# Designing a minibinder against a Saprospirales NUDIX hydrolase

The site on this NUDIX hydrolase from Saprospirales posed a mixed chemical problem. Aromatic and aliphatic side chains lay among histidines, glutamines and charged residues, so a binder had to cover nonpolar surface while satisfying the polar groups around it. All structures here were computed, and each verdict on binding was a prediction from a modelled interface, not a measurement.

Target sequence: MVILRHQQHFLLLKRIKPPYVGSYLPVGGKLEPFEDPRTAAIRELKEETGLEITALKYGGSLMESSPIDYNWQCNIYIADIDFIVPPPCPEGDLEWIAFADVPNVPTPPTDFTVYQYLMEEKPFAFNAVYDAEMNLVFMDEELTGIRILG

Starting minibinder, 91 residues: MAKRYRVYLLFEESDEEEAKKVADEIIAELKEEDEDAEIKVEYFAISKDGKPVSVTRNPKPLSGNSKNAKIVLKETIKEGDIEIDVTVQKV

The predicted pose of the binder on its target:
Amino acid sequence: MVILRHQQHFLLLKRIKPPYVGSYLPVGGKLEPFEDPRTAAIRELKEETGLEITALKYGGSLMESSPIDYNWQCNIYIADIDFIVPPPCPEGDLEWIAFADVPNVPTPPTDFTVYQYLMEEKPFAFNAVYDAEMNLVFMDEELTGIRILG
Amino acid sequence: MAKRYRVYLLFEESDEEEAKKVADEIIAELKEEDEDAEIKVEYFAISKDGKPVSVTRNPKPLSGNSKNAKIVLKETIKEGDIEIDVTVQKV
Repeated sequence: MVILRHQQHFLLLKRIKPPYVGSYLPVGGKLEPFEDPRTAAIRELKEETGLEITALKYGGSLMESSPIDYNWQCNIYIADIDFIVPPPCPEGDLEWIAFADVPNVPTPPTDFTVYQYLMEEKPFAFNAVYDAEMNLVFMDEELTGIRILG
Repeated sequence: MAKRYRVYLLFEESDEEEAKKVADEIIAELKEEDEDAEIKVEYFAISKDGKPVSVTRNPKPLSGNSKNAKIVLKETIKEGDIEIDVTVQKV
């Protein structure tokens, strides 16, 4: 997962395909076999946006689990980029979202906390636990032991 | 179907009032062509020290999607020491 940043804005993907249609998410995808997370982030960014950016900072991790066969670990990278007019993206619409606007756009609940930590440049390792209906039960920040949600 | 636009303004924070005037002029011109145009302005302000700064704005997101977006205006406005980079994207 890659979050693009310029001058207190994130370049986020407004999804047009499930899951989270109409919500603002980072660009990203699944690892290929034998692929490290940084290489995957660079590859997915190029595939989805055409951008060839290799200078990624590691932002943190998001682990998600549910009793219904759902285990997900996401490595979250940040790229500080020059301003660009958002390119076309087959997965949805890329939009510049100002930091002040992030609370005003639809986001997945866990992604909202990720954006807040990134705006404050705080490290994180989130552990998000869902119930069988995929409702968030709790989210902890594992580096500090703080309960964020739940 | 109303046309939708994103307006991007890049400027030094001391030029914020001029940037807002430029944005208002662009909005007025776009609405002259289409009275119902939906327009979102993004302000990319930087301090004299090169640090990003926040600008007060009305944050209403655009509706729909912008898969076929294209640039319809790209220019730099210069008046003395004031420099404002403007891009208008029809979405």

A script chose the changes. Each variant was built from, and compared with, the best design so far, called the template.

## The central strands and adjoining loops

The p.Phe44Arg variant, modelled in complex with the target, was seemingly a weaker binder. In binder strand 2, Phe44 had nestled against the target's His6, Gln7, His9, Phe83 and Trp96. Arginine gave no reliable pose, perhaps because a flexible, charged chain suited this largely aromatic patch poorly.

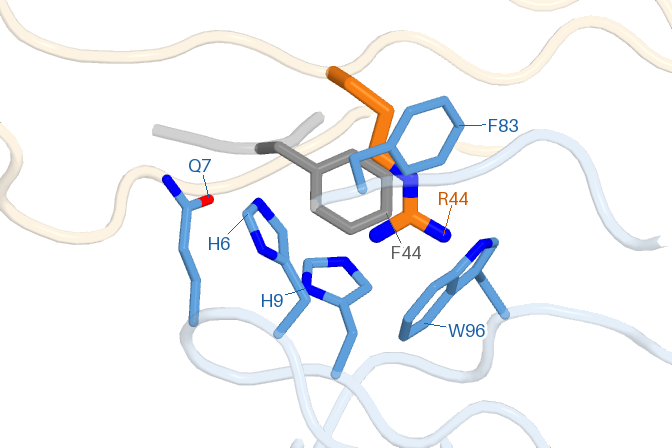
The p.Phe44Arg change, with the old side chain gray, the new one orange, and target His6, Gln7, His9, Phe83 and Trp96 blue. In every panel, a dashed line is a polar contact in that particular model; the discussion ignores those that don't recur across predictions.

Scoring p.Asn58Asp suggested poorer binding. In this template, loop residue Asn58 had no lasting contact with the target, and the variant could not be placed with confidence, so contacts did not explain the result.

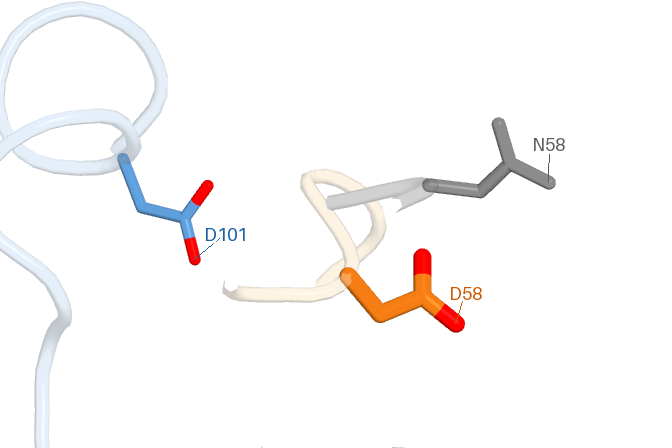
The p.Asn58Asp variant laid onto the template's pose, with target Asp101.

With p.Ala45Gln, the binder likely ranked below the template in predicted binding. Ala45, in strand 2, had only grazed the target's Gln7. The longer glutamine may have crowded its surroundings, though the pose was too uncertain to tell.

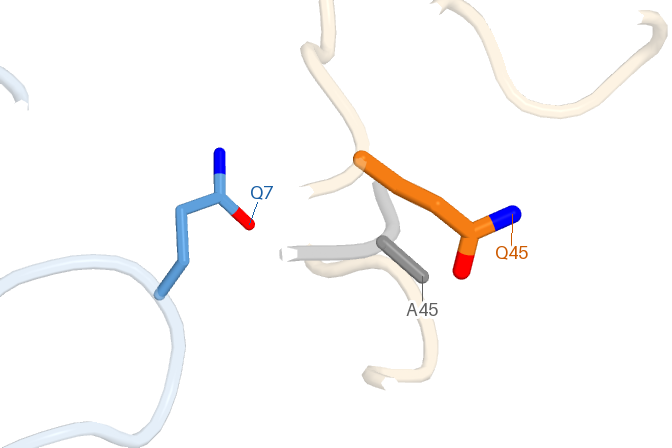
The p.Ala45Gln change, with target Gln7.

What p.Leu62Val/p.Ser66Glu did, basically, was reduce predicted binding. Both loop residues had made backbone hydrogen bonds, Leu62 to target Lys14 and Ser66 to target Asp93, against which it also rested. No dependable pose emerged. Glutamate may have repelled Asp93, or branched valine may have distorted the loop, but the effects could not be separated.

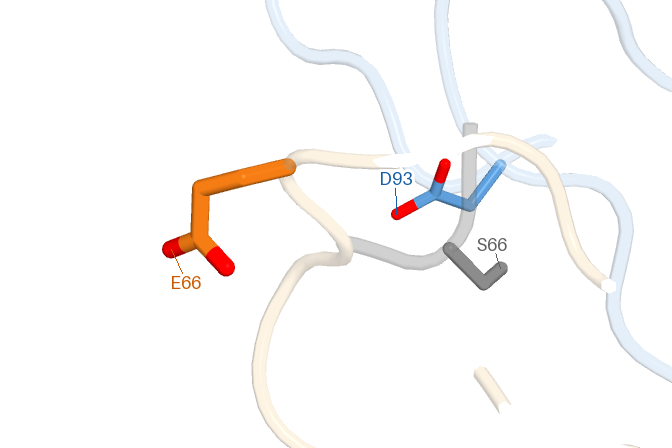
The p.Ser66Glu change laid onto the template's pose, with target Asp93.

The model said p.Phe44Asp weakened the interface. Aspartate removed the ring that had lain against target Phe83 and Trp96, and the binder's placement became uncertain. Burying a short, charged group there was probably costly.

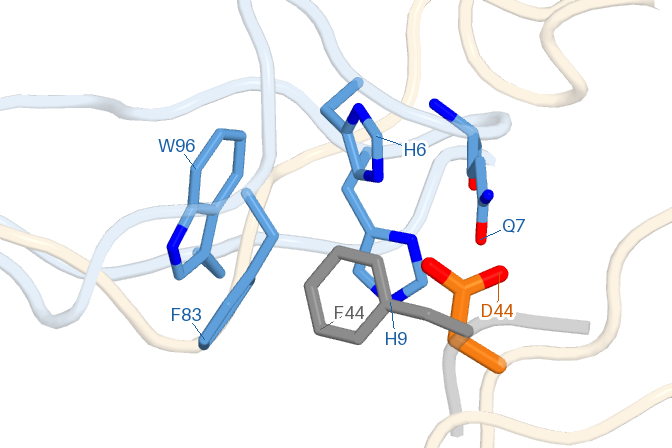
The p.Phe44Asp variant laid onto the template's pose, with target His6, Gln7, His9, Phe83 and Trp96.

Against the target, p.Ser66Asn/p.Gln89Glu was predicted to perform worse than the template. Ser66 had met target Asp93, while Gln89, in strand 4, had leaned on target Val85 and hydrogen-bonded to the backbone of Pro86. A glutamate side chain normally cannot donate that bond, but with paired changes and no trustworthy pose, the cause stayed open.

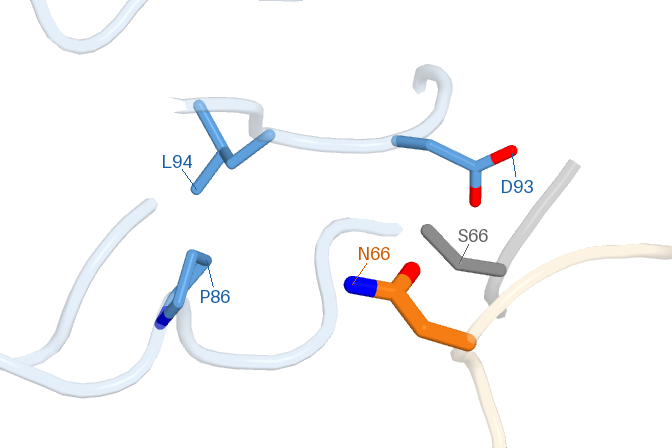
The p.Ser66Asn change, with target Pro86, Asp93 and Leu94.

Modelled with the target, the p.Phe44Asn variant appeared to bind more weakly. Asparagine was neutral, yet it too gave no settled pose. This suggested that losing the ring against the target's aromatic patch mattered even without added charge.

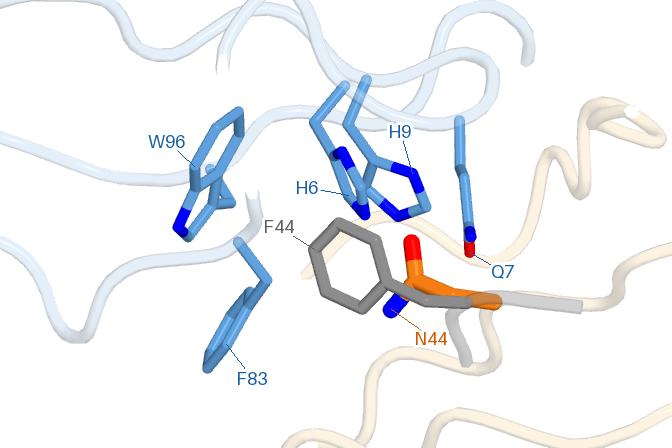
The p.Phe44Asn variant laid onto the template's pose, with target His6, Gln7, His9, Phe83 and Trp96.

Scoring p.Ser66Tyr pointed to poorer predicted binding. The binder's small serine had sat against target Asp93, whereas tyrosine left the complex poorly defined. The ring was plausibly too bulky for that part of the loop.

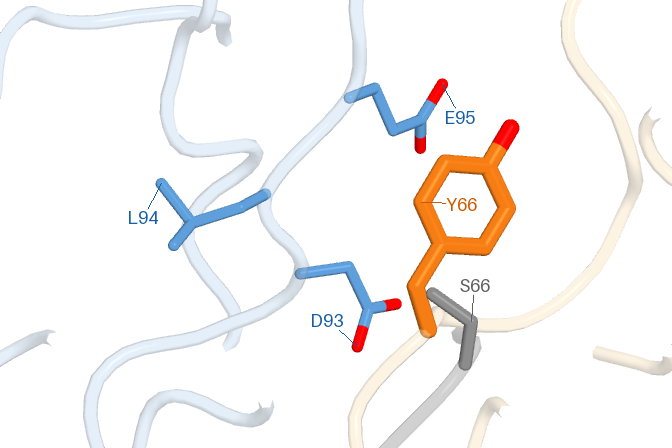
The p.Ser66Tyr variant laid onto the template's pose, with target Asp93, Leu94 and Glu95.

With p.Phe44Met/p.Pro59Met, predicted binding likely fell below the template's. Phe44 had covered the aromatic patch, and loop residue Pro59 had rested on target Asp101. The variant had no convincing pose. Methionine kept both positions nonpolar, but losing either the flat ring or proline's rigidity could have been responsible.

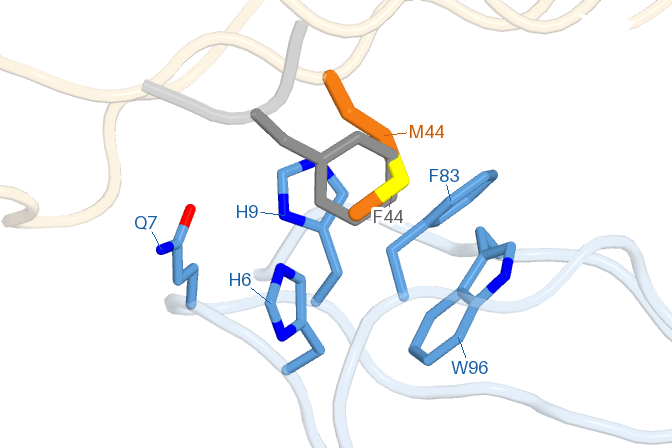
The p.Phe44Met change, with target His6, Gln7, His9, Phe83 and Trp96.

The basic effect of p.Arg6Asp/p.Glu42Asn was to reduce computed binding. Arg6, in strand 1, had formed a salt bridge with target Glu95. Glu42, in strand 2, had hydrogen-bonded to target His9 while lying near the like-charged Asp101. Aspartate facing Glu95 was a plausible penalty, although the pose was unreliable and neither change was tested alone. The starting design remained the template.

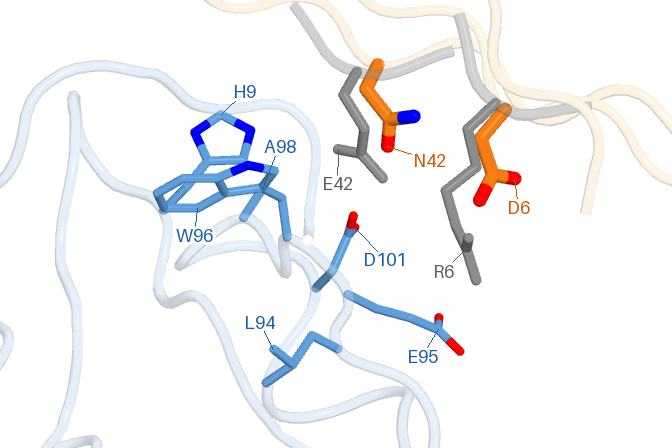
The p.Arg6Asp/p.Glu42Asn variant laid onto the template's pose, with target residues including His9, Glu95 and Asp101.

## The surfaces facing target Phe83 and Ile16

According to the model, p.Leu10Glu/p.Asn65Tyr strengthened the interface, and the variant became the template. In strand 1, Glu10 lay against target Phe83 as leucine had. In the loop, Asn65 had only brushed target Ile16 and Asp93. Tyr65 spread across Lys14, Arg15, Ile16 and Asp93 and hydrogen-bonded to the target backbone at Arg15 and Gly22, while binder Ser66 stopped packing against Asp93.

Tyrosine offers a broad ring with a polar tip, well suited to such a mixed surface. The contacts made it the likelier contributor, but no variant isolated it.

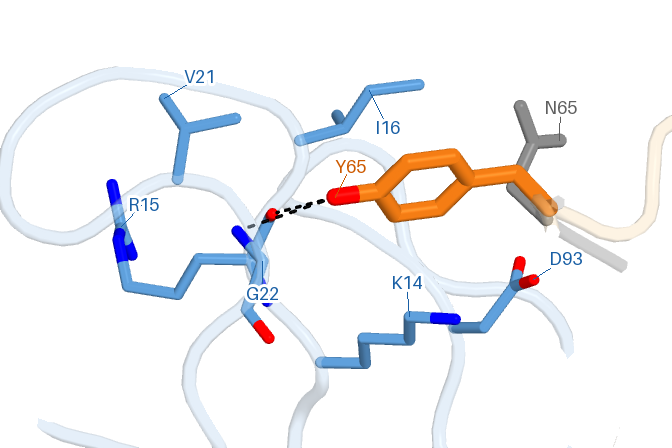
The p.Asn65Tyr change, with target Lys14, Arg15, Ile16, Val21, Gly22 and Asp93.

## Strand 2 on either side of Phe44

The p.Glu42Thr/p.Ile46Lys variant performed better than the template in the prediction, and both changes were kept. Thr42 rested against target His9 instead of hydrogen-bonding to it, and no longer held a negative charge near target Asp101. Lys46 only skimmed target Gln7, where isoleucine had packed. Binder Arg6 also left target Glu95 for a salt bridge with Asp93. Relief of repulsion may have outweighed the lost contacts, though neither change could be credited alone.

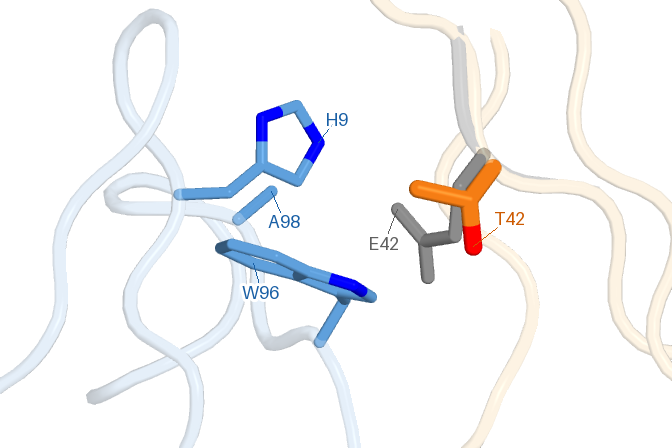
The p.Glu42Thr change, with target His9, Trp96 and Ala98.

The p.Lys40Arg variant, modelled in the complex, was seemingly a stronger binder and became the template. Arg40 kept lysine's hydrogen bond to the backbone of target Trp96 and added a salt bridge with Glu95, presumably because its broad guanidinium group could reach both. Elsewhere, binder Arg6 regained Glu95, and binder Asn58 hydrogen-bonded to target His9, which lost its packing with Thr42.

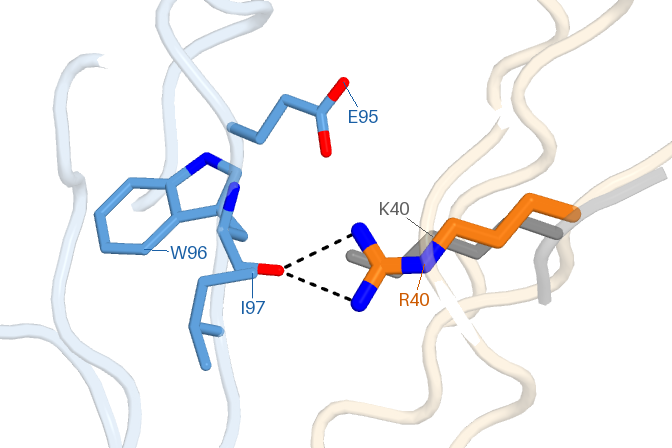
The p.Lys40Arg change, with target Glu95, Trp96 and Ile97.

## The loop facing target Asp101 and Asp93

Scoring p.Arg57Met suggested poorer binding, so the template stood. Arg57 had lain against Ala100 in a target helix and hydrogen-bonded to its backbone. Methionine, lacking a side-chain donor, found no steady partner. Binder Asn58 also lost its bonds to target His9 and Asp101, and Arg6 its packing against Glu95, although Tyr65 recovered a bond to target Gly22. Arginine may therefore have anchored this stretch of loop.

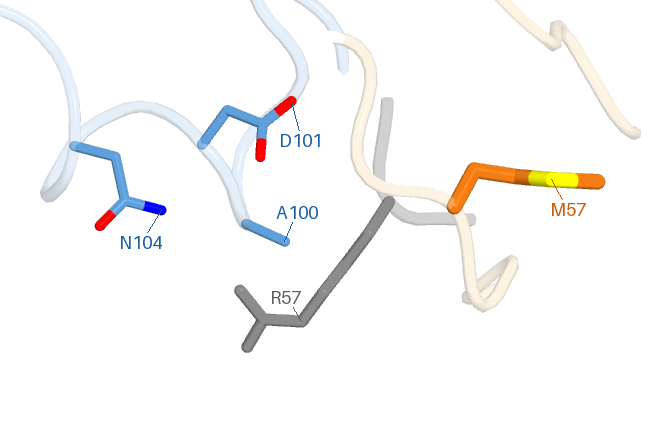
The p.Arg57Met change, with target Ala100, Asp101 and Asn104.

With p.Ser66Thr, the binder likely ranked alongside the template in predicted binding, and the change was not kept. Threonine preserved serine's backbone and side-chain hydrogen bonds to target Asp93 and added packing there, while binder Arg6 lost its salt bridge to that residue. A small hydroxyl-bearing side chain seemed sufficient.

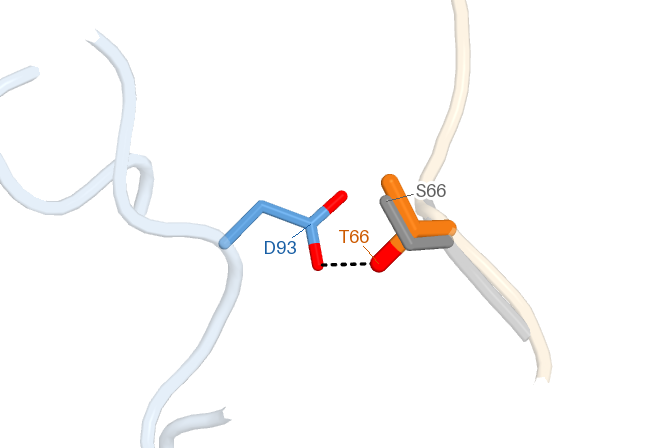
The p.Ser66Thr change, with target Asp93.

What p.Asn58Asp did on this template was boost predicted binding, and it was carried forward. Asp58 retained asparagine's hydrogen bond to target His9 and backbone bond to Asp101, despite bringing like charges together. Binder Thr42, Phe44 and Pro52 gained packing against target His9, Gln7 and Gln8, respectively. Arg6 lost a bond to the backbone of target Leu94, and Arg40 its salt bridge with Glu95.

The same change had ranked worse in the starting design, where position 58 had no steady partner. The intervening removal of Glu42, also near His9 and Asp101, may have made an acid acceptable here, but this was not tested directly.

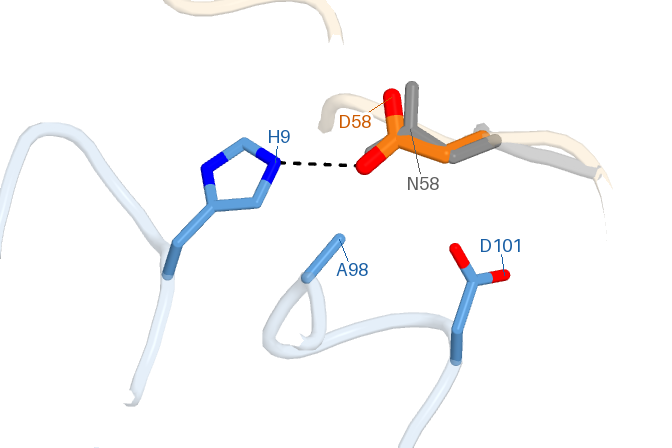
The p.Asn58Asp change, with target His9, Ala98 and Asp101.

## The whole interface

The best design carried p.Leu10Glu/p.Lys40Arg/p.Glu42Thr/p.Ile46Lys/p.Asn58Asp/p.Asn65Tyr. It ranked far above the start in predicted binding, with a confidently modelled interface.

Final sequence: MAKRYRVYLEFEESDEEEAKKVADEIIAELKEEDEDAEIRVTYFAKSKDGKPVSVTRDPKPLSGYSKNAKIVLKETIKEGDIEIDVTVQKV

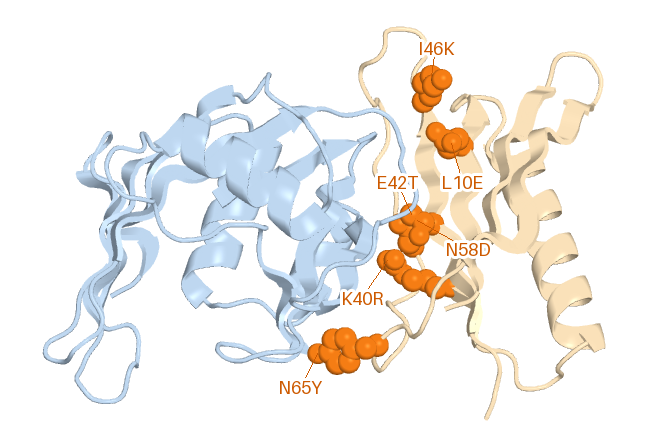
The final complex, with the target pale blue, the binder pale orange, and side chains that differ from the start as orange spheres.

The predictions favored an aromatic centre, with binder Phe44 against target His6, Gln7, His9, Phe83 and Trp96. Binder Tyr8, never varied, also covered Phe83 and Trp96. In the loop, they favored a design with Tyr65 across target Lys14 to Ile16, beside backbone bonds from Leu62 and Gly64, and serine or threonine at position 66 facing target Asp93.

Around that centre, the favored binder placed arginines near target acids and backbone groups: Arg6 at Asp93 and Glu95, Arg40 at Trp96, and Arg57 at Ala100 and Asp101. Neutral Thr42, introduced together with Lys46, met target His9, and Asp58 helped only in the later template, where that position already engaged the target. The predictions argued against polar or charged replacements for Phe44, glutamine at position 45, a bulky residue at 66 and methionine at 57. Less certainly, because they came with other changes, acids at binder positions 6, 66 and 89 were also best avoided.